# Shaping an antibody Fv against the GOLD domain of yeast Erp1

The target, the GOLD domain of Saccharomyces cerevisiae Erp1: RKCFHKELSKGTLFQATYKAQIYDDQLQNYRDAGAQDFGVLIDIEETFDDNHLVVHQKGSASGDLTFLASDSGEHKICIQPEAGGWLIKAKTKIDVEFQV

The starting antibody Fv: VH: EVQLVESGGGLVQPGRSLRLSCTASGFSIDDAIMDWVRQAPGKGLEWVAEIFLWIDFFHTEYAESVKGRFTISRDDSKSIVYLQMNSLRTEDTALYYCTRLYVKITRSDIPIYFDVWGKGTTVTVSS VL: DIQMTQSPSSVSASVGDRVTITCRASQSISTFLNWYQQKPGKAPKLLIYKASNLQSGVPSRFSGSGSGTDFTLTISSLQPEDFASYFCQQNSGPRNTFGGGTKVEME

The predicted pose of the binder on its target:
């Protein structure tokens, strides 16, 4: 689970792009996982409001996230893999680009 | 040479705490999946806990019998894996092995098994 | 958690005997099952990975079979060094689990 803290003003349009990959030992490099077996769970909480969950979203291994902040304050944005069984143990790289 | 060496076992009373250490040499634990497996006297093997670095923080798993009481952690700079054991019970009496889970991911084959074991450290929980 | 039921818990056998040990998973684990041998005072040693793949250096008298929920370890002709305990272990899920073990002892 990878988490970031961002201070957002009310009415701010938060945007992020993300891409998750797994390491393939035959290729000796990262590759995209099969979409049906590997995805991500994205949570956004308002830490100033008792960690109130405002986004709970499942996504594919890569994608976009858009969120409009309804209140000013610190937000906690977490991304974690949602992978079946043993695949959680694959070496994983997630690239995230935030645009606020 | 790949080695795992456990330490920190001993005799403790129920309800007390103990911390086990596992020192790794011959490989980097940064990329490794590390586990604790225990064996009560005259009994079978019981998986206890696992830790690996997932992206930039440690992912951990626990057997239900120890969840909430035991904590696995590691210090990569020292090549050490820890098992903090709190609220010990007599049923926690066992030889505790540190072990490495080998994982190889390809499109055609996914071998996953415990490939390196230490000699174990003994924990005895007795009044 | 995936429960592993291993049988028998013990077997008495003589050198030359064929020994069969079974392991049953509470849900399908595909072929994600390993077999280990453990001698007294020693750490476990891998024999078979992914149900049927013989580890390097393991004698060919050891074989594994099965998929899904039912798995078998067979020793085709028991040797004196094969008196030991044997464990199956699954890693299909995120948590690993072992069977209860089978002690193979001299008759």
């Amino acid at each position: 689970r990878k988490c970031f803290h961002k201070e957002l003003s009310k009415g701010t349009l938060f945007q992020a792009t993300y891409k998750a990959q797994i390491y393939d030992d035959q290729l000796q490099n990262y590759r995209d996982a099969g979409a049906q077996d590997f995805g991500v769970l994205i949570d956004i909480e308002e830490t100033f409001d008792d960690n109130h969950l405002v986004v709970h979203q499942k996504g594919s291994a890569s994608g976009d996230l858009t969120f409009l902040a309804s209140d000013s304050g610190e937000h906690k944005i977490c991304i974690q893999p949602e992978a079946g069984g043993w695949l959680i143990k694959a070496k994983t790289k997630i690239d995230v680009e935030f645009q606020v | 040479e790949v080695q795992l060496v456990e330490s920190g076992g001993g005799l403790v009373q129920p309800g007390r705490s103990l911390r086990l250490s596992c020192t790794a040499s011959g490989f980097s634990i940064d990329d490794a999946i590390m586990d604790w497996v225990r064996q009560a006297p005259g009994k079978g093997l019981e998986w206890v806990a696992e830790i690996f670095l997932w992206i930039d923080f440690f992912h951990t798993e626990y057997a239900e019998s120890v969840k909430g009481r035991f904590t696995i952690s590691r210090d990569d700079s020292k090549s050490i894996v820890y098992l903090q054991m709190n609220s010990l019970r007599t049923e926690d009496t066992a030889l505790y092995y540190c072990t490495r889970l080998y994982v190889k991911i390809t499109r055609s084959d996914i071998p996953i098994y415990f490939d390196v074991w230490g000699k174990g450290t003994t924990v005895t929980v007795s009044s | 958690d995936i429960q592993m039921t291993q049988s028998p818990s013990s077997v008495s056998a003589s050198v030359g005997d064929r020994v069969t040990i079974t392991c049953r998973a509470s849900q399908s684990i595909s072929t994600f099952l390993n077999w280990y041998q453990q001698k007294p005072g020693k750490a476990p040693k891998l024999l078979i990975y992914k149900a049927s793949n013989l580890q390097s250096g393991v004698p060919s008298r050891f074989s594994g079979s099965g998929s899904g929920t039912d798995f078998t370890l067979t020793i085709s002709s028991l040797q004196p060094e094969d008196f030991a305990s044997y464990f199956c272990q699954q890693n299909s899920g995120p948590r690993n689990t072992f069977g209860g073990g089978t002690k193979v002892e001299m008759e």

Binder residues carry the prefix H: (heavy chain) or L: (light chain), and unprefixed residues are the target's. Numbering is sequential along each chain and follows no antibody scheme. All structures and outcomes were computed, and none was measured by experiment.

The site included a helical stretch bearing Trp86, Ile88 and Lys89. Trp86 lay between CDR-H3 and the light chain, while Lys89 formed a salt bridge with H:Glu50. CDR-H2 also reached a strand surface around Arg1, Pro81, Thr92 and Ile94, and CDR-H3 met Asp25, Gln26 and Arg31. Each mutant was made from and compared with the baseline, the best design up to that point.

## CDR-H3 and the helical stretch

H:I112M replaced an isoleucine that rested against Trp86. Checked in silico, it looked like a wash. Methionine kept that contact, suggesting that either hydrophobic side chain could serve, although light-chain hydrogen bonds to Trp86 and Lys89 disappeared.

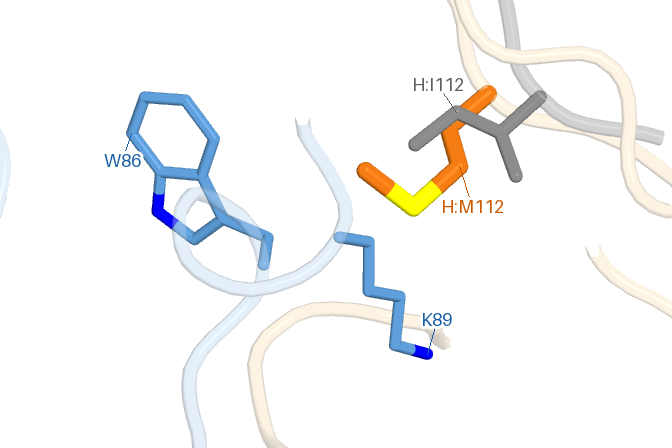
H:I112M beside Trp86 and Lys89, with the old side chain in gray, the new one in orange and target residues in blue. In every panel, a dashed line is a polar contact in that particular model; some don't hold up in repeat predictions, and the text doesn't count them.

H:R107G removed an arginine that lay against the like-charged Arg31. The variant was predicted to be as good a binder as the baseline. Glycine only grazed Asp24 and Gln26, so relief from repulsion may have been offset by lost packing.

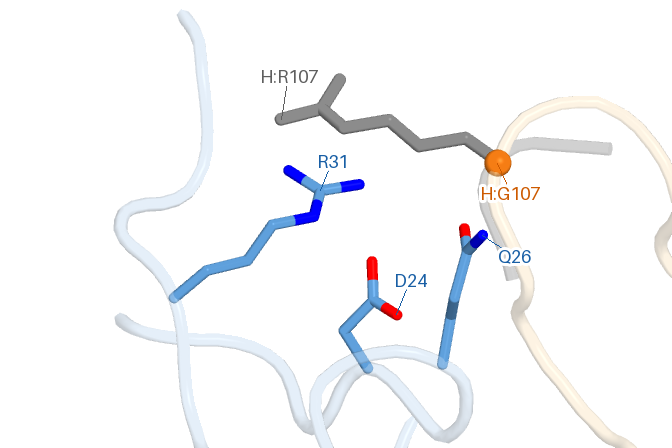
H:R107G with Asp24, Gln26 and Arg31.

The next mutant combined H:W54N, H:V103L and L:P94V. The tryptophan had covered Pro81 and Thr92, the valine had brushed Asp25, and the proline's backbone had hydrogen-bonded to Lys89. This binder was modelled as a comparable hit to the baseline. H:Asn54 hardly reached Ile88, but H:Leu103 met Lys89 and L:Val94 added Gly85 and Ile88. Gains around the helix possibly balanced losses on the strands.

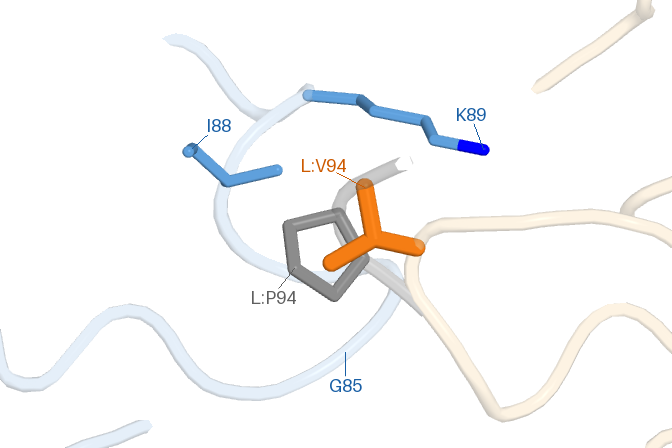
L:P94V with Gly85, Ile88 and Lys89.

## CDR-H2 and the strand surface

H:A32Y, at a position with no lasting target contact, came with H:W54Y, which replaced the ring on Pro81 and Thr92. The pair had a neutral influence on predicted binding. H:Tyr54 leaned on Ile88 instead, while H:Tyr32 found no steady partner. The contacts did not show what either change contributed.

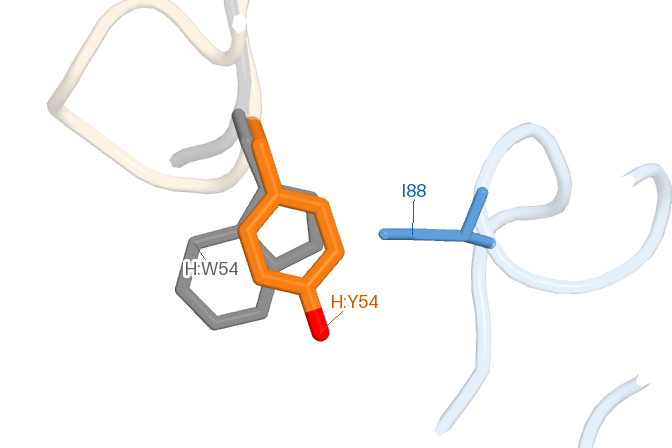
H:W54Y near Ile88, with the old binder laid onto the new pose.

H:W54N alone took the same tryptophan off Pro81 and Thr92. In silico, it looked like a probable downgrade. Asparagine only skimmed Ile88, and the neighboring H:Ile55 lost Thr92 and Ile94. In this setting, a small polar side chain apparently could not replace the indole's broad surface.

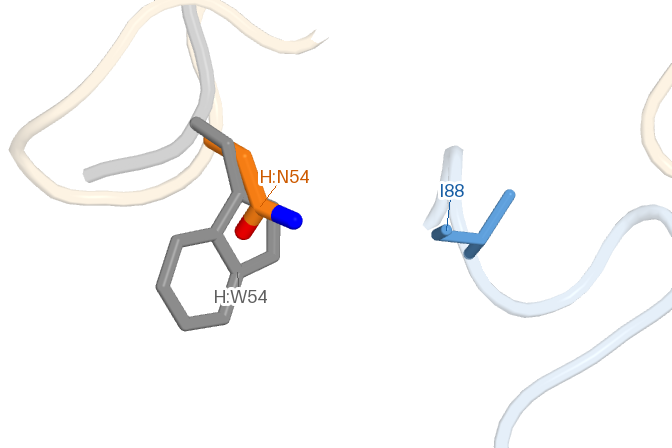
H:W54N near Ile88, with the old binder superimposed on the new pose.

H:D56Y changed an aspartate at the fringe of Lys2. The variant was modelled as probably a worse binder than the baseline. Tyrosine settled against Lys2, but H:Phe52 left Ile88 and H:Ile55 left Thr92. The bulky ring may have displaced the loop, and it removed a charge complementary to the lysine.

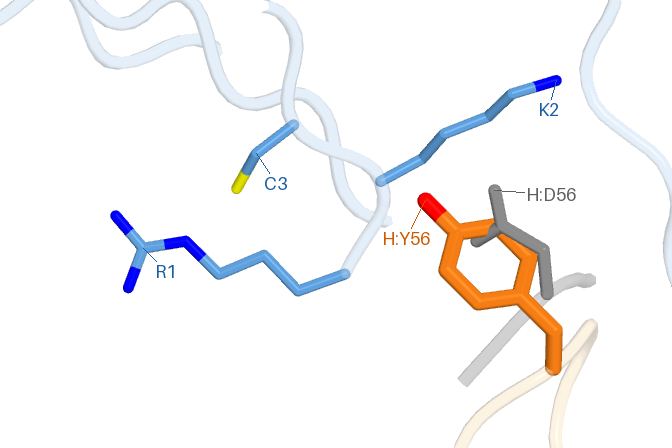
H:D56Y with Arg1, Lys2 and Cys3.

## The light-chain loops and their neighbors

L:P94T replaced the proline whose backbone bonded to Lys89. The resulting binder was a comparable hit to the baseline in the predictions. Threonine gained Ile88 but lost that bond, perhaps an even trade.

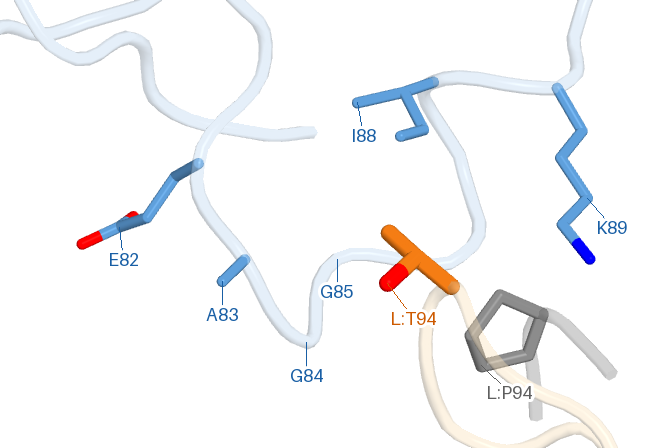
L:P94T with Gly85, Ile88, Lys89 and nearby target residues.

L:P94L put a larger hydrophobic residue at the same position beside Lys89. Its computed influence on binding was neutral. Leucine kept the backbone bond and reached Ile88, which suggested that touching Ile88 from here was not enough to help.

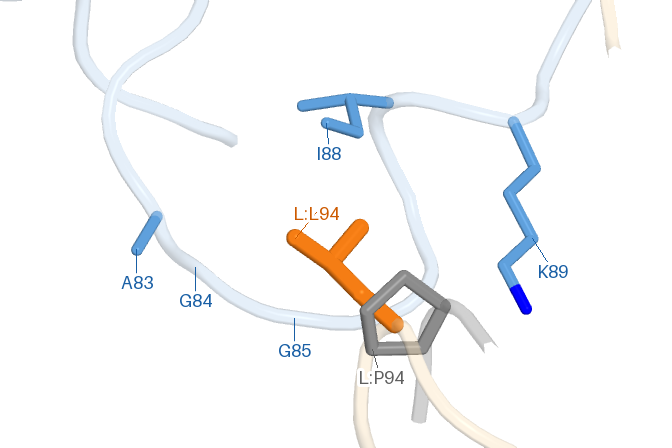
L:P94L with Ala83, Gly84, Gly85, Ile88 and Lys89.

H:I55V shortened a side chain lying on Thr92 and Ile94, while L:S30G changed a residue with no stable contact. Checked in silico, the pair looked like a wash. Valine retained both partners, so the missing methyl group seemed dispensable.

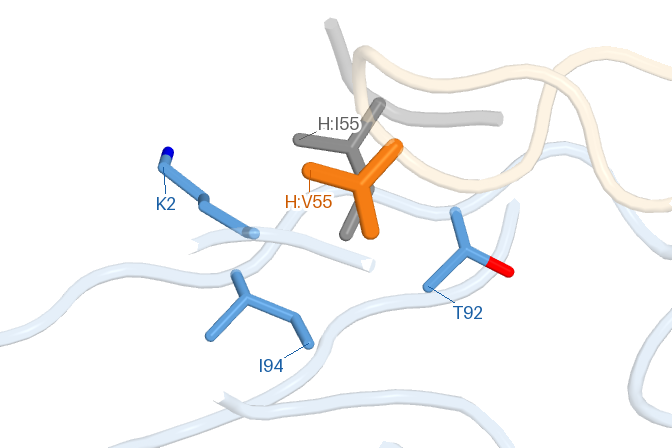
H:I55V with Lys2, Thr92 and Ile94.

L:G93N added a side chain where glycine had faintly touched Gly85, Trp86 and Lys89. The variant was expected to bind as well as the baseline. Asparagine made the same marginal contacts, which probably explained the lack of effect.

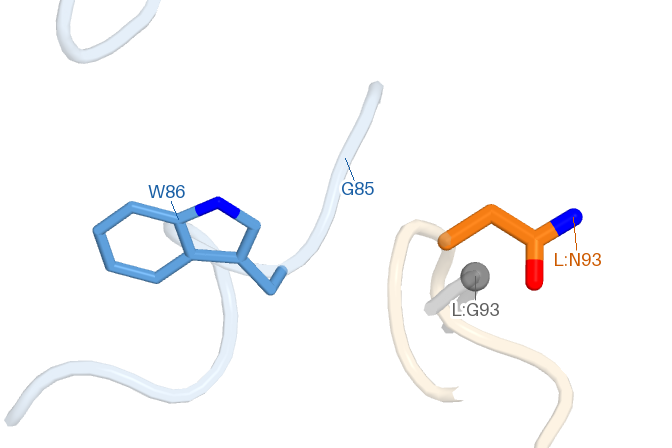
L:G93N with Gly85 and Trp86.

## CDR-H3 at Trp86 and Lys89

H:I105T altered an isoleucine that nestled against Trp86 and Ala90 while its backbone bonded to Asp25. This binder was a weaker predicted hit than the baseline. Threonine preserved the Asp25 bonds and touched Ile22, but gave up Trp86 and Ala90, and L:Ser92 lost its backbone bond to Trp86. The smaller, more polar side chain was probably a poor partner for that nonpolar surface.

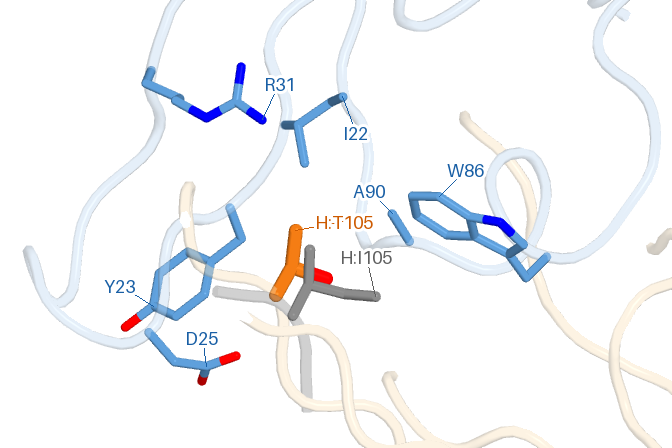
H:I105T with target residues including Ile22, Asp25, Trp86 and Ala90.

H:L101Q replaced a leucine that lay along Lys89. The change had a neutral influence on modelled binding. Glutamine hydrogen-bonded to Lys89 instead. Lysine has a hydrocarbon stem and a charged tip, which may be why either kind of neighbor suited it.

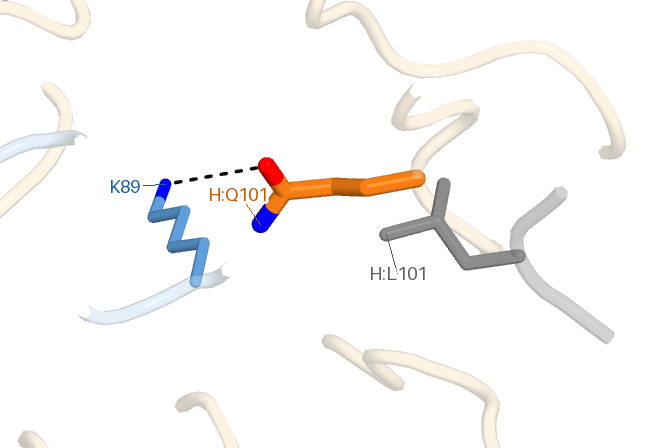
H:L101Q with Lys89.

## CDR-H2 together with the CDR3 loops

H:W54F shrank the ring over Pro81 and Thr92, and L:G93S replaced the glycine skirting Gly85, Trp86 and Lys89. In silico, the combination looked like a downgrade. Phenylalanine kept Pro81 but exchanged Thr92 for Ile88, H:Ile55 lost Ile94, and serine stayed peripheral. Poorer packing on Thr92 and Ile94 was a plausible cause, though neither change was tried alone.

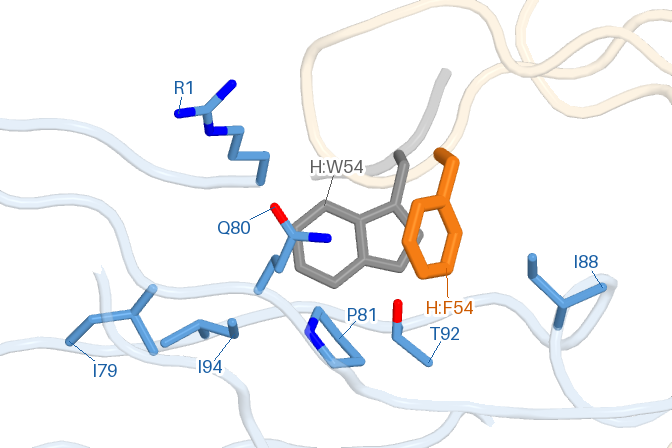
H:W54F with target residues including Pro81, Ile88, Thr92 and Ile94.

H:W54Y, now by itself, again replaced the tryptophan on Pro81 and Thr92. The variant was predicted to be a worse binder than the baseline. Tyrosine turned to Ile88, and H:Ile55 came off Thr92 and Ile94. Those H:Ile55 contacts had survived in the neutral mutant containing H:A32Y, so their loss may have mattered.

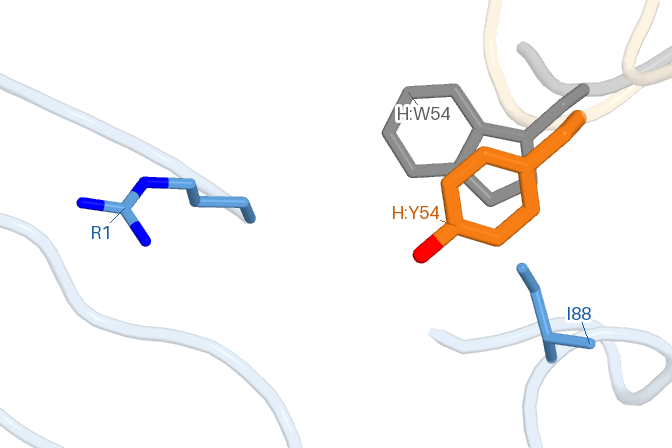
H:W54Y with Arg1 and Ile88, with the old binder laid onto the new pose.

H:I55D, L:N91V and L:G93A came together. The isoleucine had covered Thr92 and Ile94, whereas both light-chain residues had only grazed the region around Trp86. The binder was computed to be a comparable hit to the baseline. Aspartate held no steady contact, and the light-chain positions remained marginal. The contacts did not explain why the lost packing was tolerated.

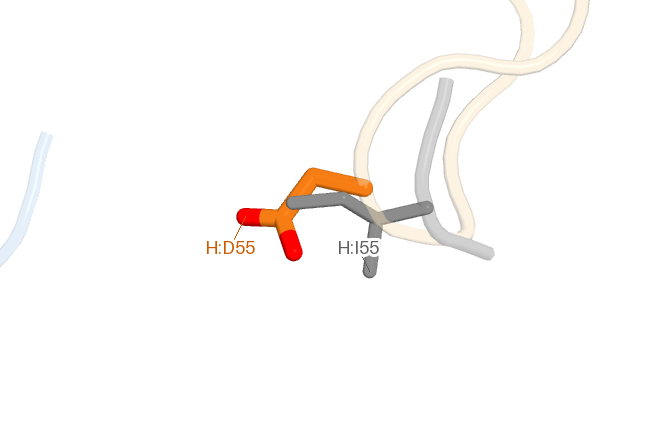
H:I55D, with the old binder laid onto the new pose and no target residue near enough to draw.

With the starting design still the baseline, H:W54N, H:F57Y and H:R107G were combined. The tryptophan had touched Pro81 and Thr92, the phenylalanine Arg1, and the arginine Arg31. Together the changes favored predicted binding, and all three entered the new baseline.

H:Asn54 now hydrogen-bonded to the backbone of Arg1 through both its backbone and its side chain, and the backbone of H:Asp56 joined in. H:Tyr57 lay on Arg1 and Cys3, H:Ile55 gained Arg1 and Lys93, and H:Gly107 had no steady partner. CDR-H2 appeared to have paired with the edge of a target strand, a role that suits asparagine's amide. Alone, H:W54N had been probably harmful and H:R107G neutral, while H:F57Y was never isolated, so no single change could take the credit.

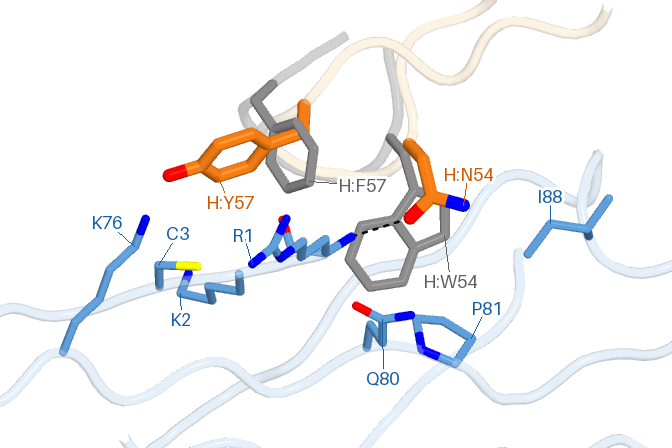
H:W54N and H:F57Y with target residues including Arg1, Lys2, Cys3 and Pro81.

## The Asp25 loop and CDR-L3

On this baseline, H:T106L changed a threonine lying against Asp25 and Gln26, and L:P94V changed the proline, which touched Gly85 and bonded to Lys89. Checked in silico, the pair looked like an upgrade, and both changes were carried forward. Leucine kept the threonine's partners, valine added Ile88, and H:Lys104 gained a salt bridge with Asp25. A closer fit at either site could have been responsible. L:P94V had otherwise appeared only in a neutral triple mutant, so its share was unresolved.

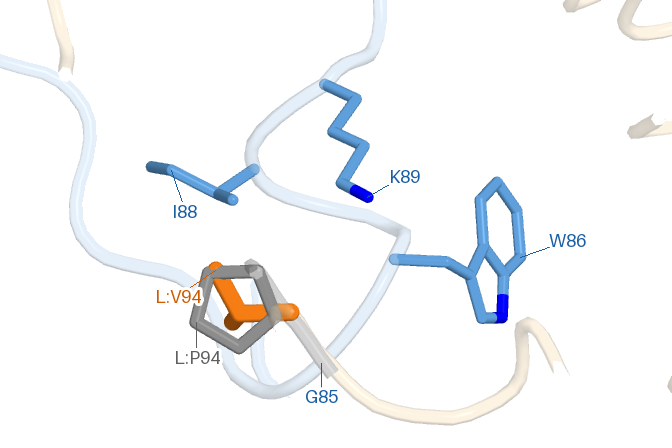
L:P94V with Gly85, Trp86, Ile88 and Lys89.

L:N96P replaced an asparagine that by now scarcely touched Lys89. The variant was predicted to be a slightly better binder and became the baseline. Proline made similarly little contact, and L:Val94 lost Ile88, so the contacts did not explain the gain. Proline restricts the backbone and may have steadied CDR-L3.

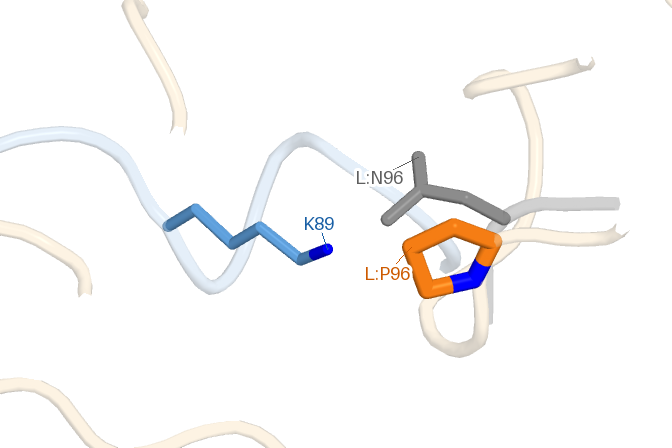
L:N96P with Lys89.

L:V94R replaced the valine that sat on Gly85 with its backbone bonded to Lys89. This binder was modelled as a comparable hit to the baseline, and the change was not kept. Arginine added a salt bridge with Glu82, a hydrogen bond to the backbone of Ala83 and packing against Ile88. However, H:Ile55 and H:Asp56 lost their hold on Arg1, which may have cancelled those gains.

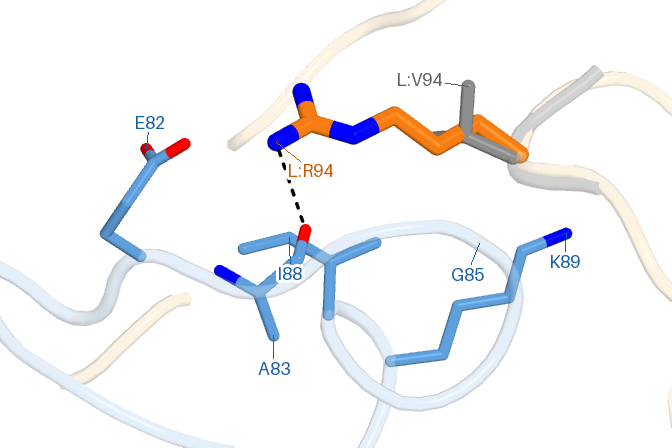
L:V94R with Glu82, Ala83, Gly85, Ile88 and Lys89.

## The interface as a whole

The best design carried H:W54N, H:F57Y, H:T106L, H:R107G, L:P94V and L:N96P. It was predicted to bind far better than the starting Fv, and its interface was modelled with confidence.

Its sequence: VH: EVQLVESGGGLVQPGRSLRLSCTASGFSIDDAIMDWVRQAPGKGLEWVAEIFLNIDYFHTEYAESVKGRFTISRDDSKSIVYLQMNSLRTEDTALYYCTRLYVKILGSDIPIYFDVWGKGTTVTVSS VL: DIQMTQSPSSVSASVGDRVTITCRASQSISTFLNWYQQKPGKAPKLLIYKASNLQSGVPSRFSGSGSGTDFTLTISSLQPEDFASYFCQQNSGVRPTFGGGTKVEME

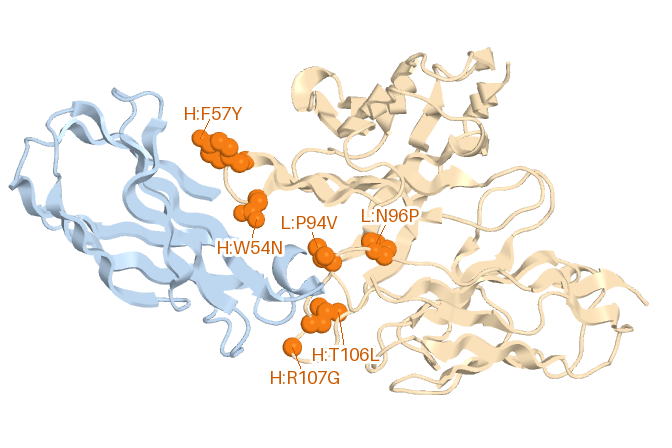
The final complex, with the target in pale blue, the binder in pale orange and side chains that differ from the start as orange spheres.

Around Trp86, the predictions favored a hydrophobic cradle of H:Ile105, H:Ile110, H:Ile112 and L:Phe32, with a backbone bond from L:Ser92. Lys89 was held by acidic H:Glu50 and aromatic H:Phe52, neither of which was varied, and by the backbone of L:Val94, a position that tolerated diverse side chains. Proline at L:96 was slightly preferred. At the Asp25 loop, the favored design offered basic H:Lys104, the backbone of H:Ile105 and the packing of H:Leu106.

On the strand surface, the predictions favored hydrogen bonds to the backbone of Arg1, obtained with H:Asn54, H:Tyr57 and H:Gly107 together, alongside nonpolar packing from H:Ile55. They argued against a small polar residue at H:105, probably against a bulky ring at H:56, and against shrinking H:Trp54 without supporting changes.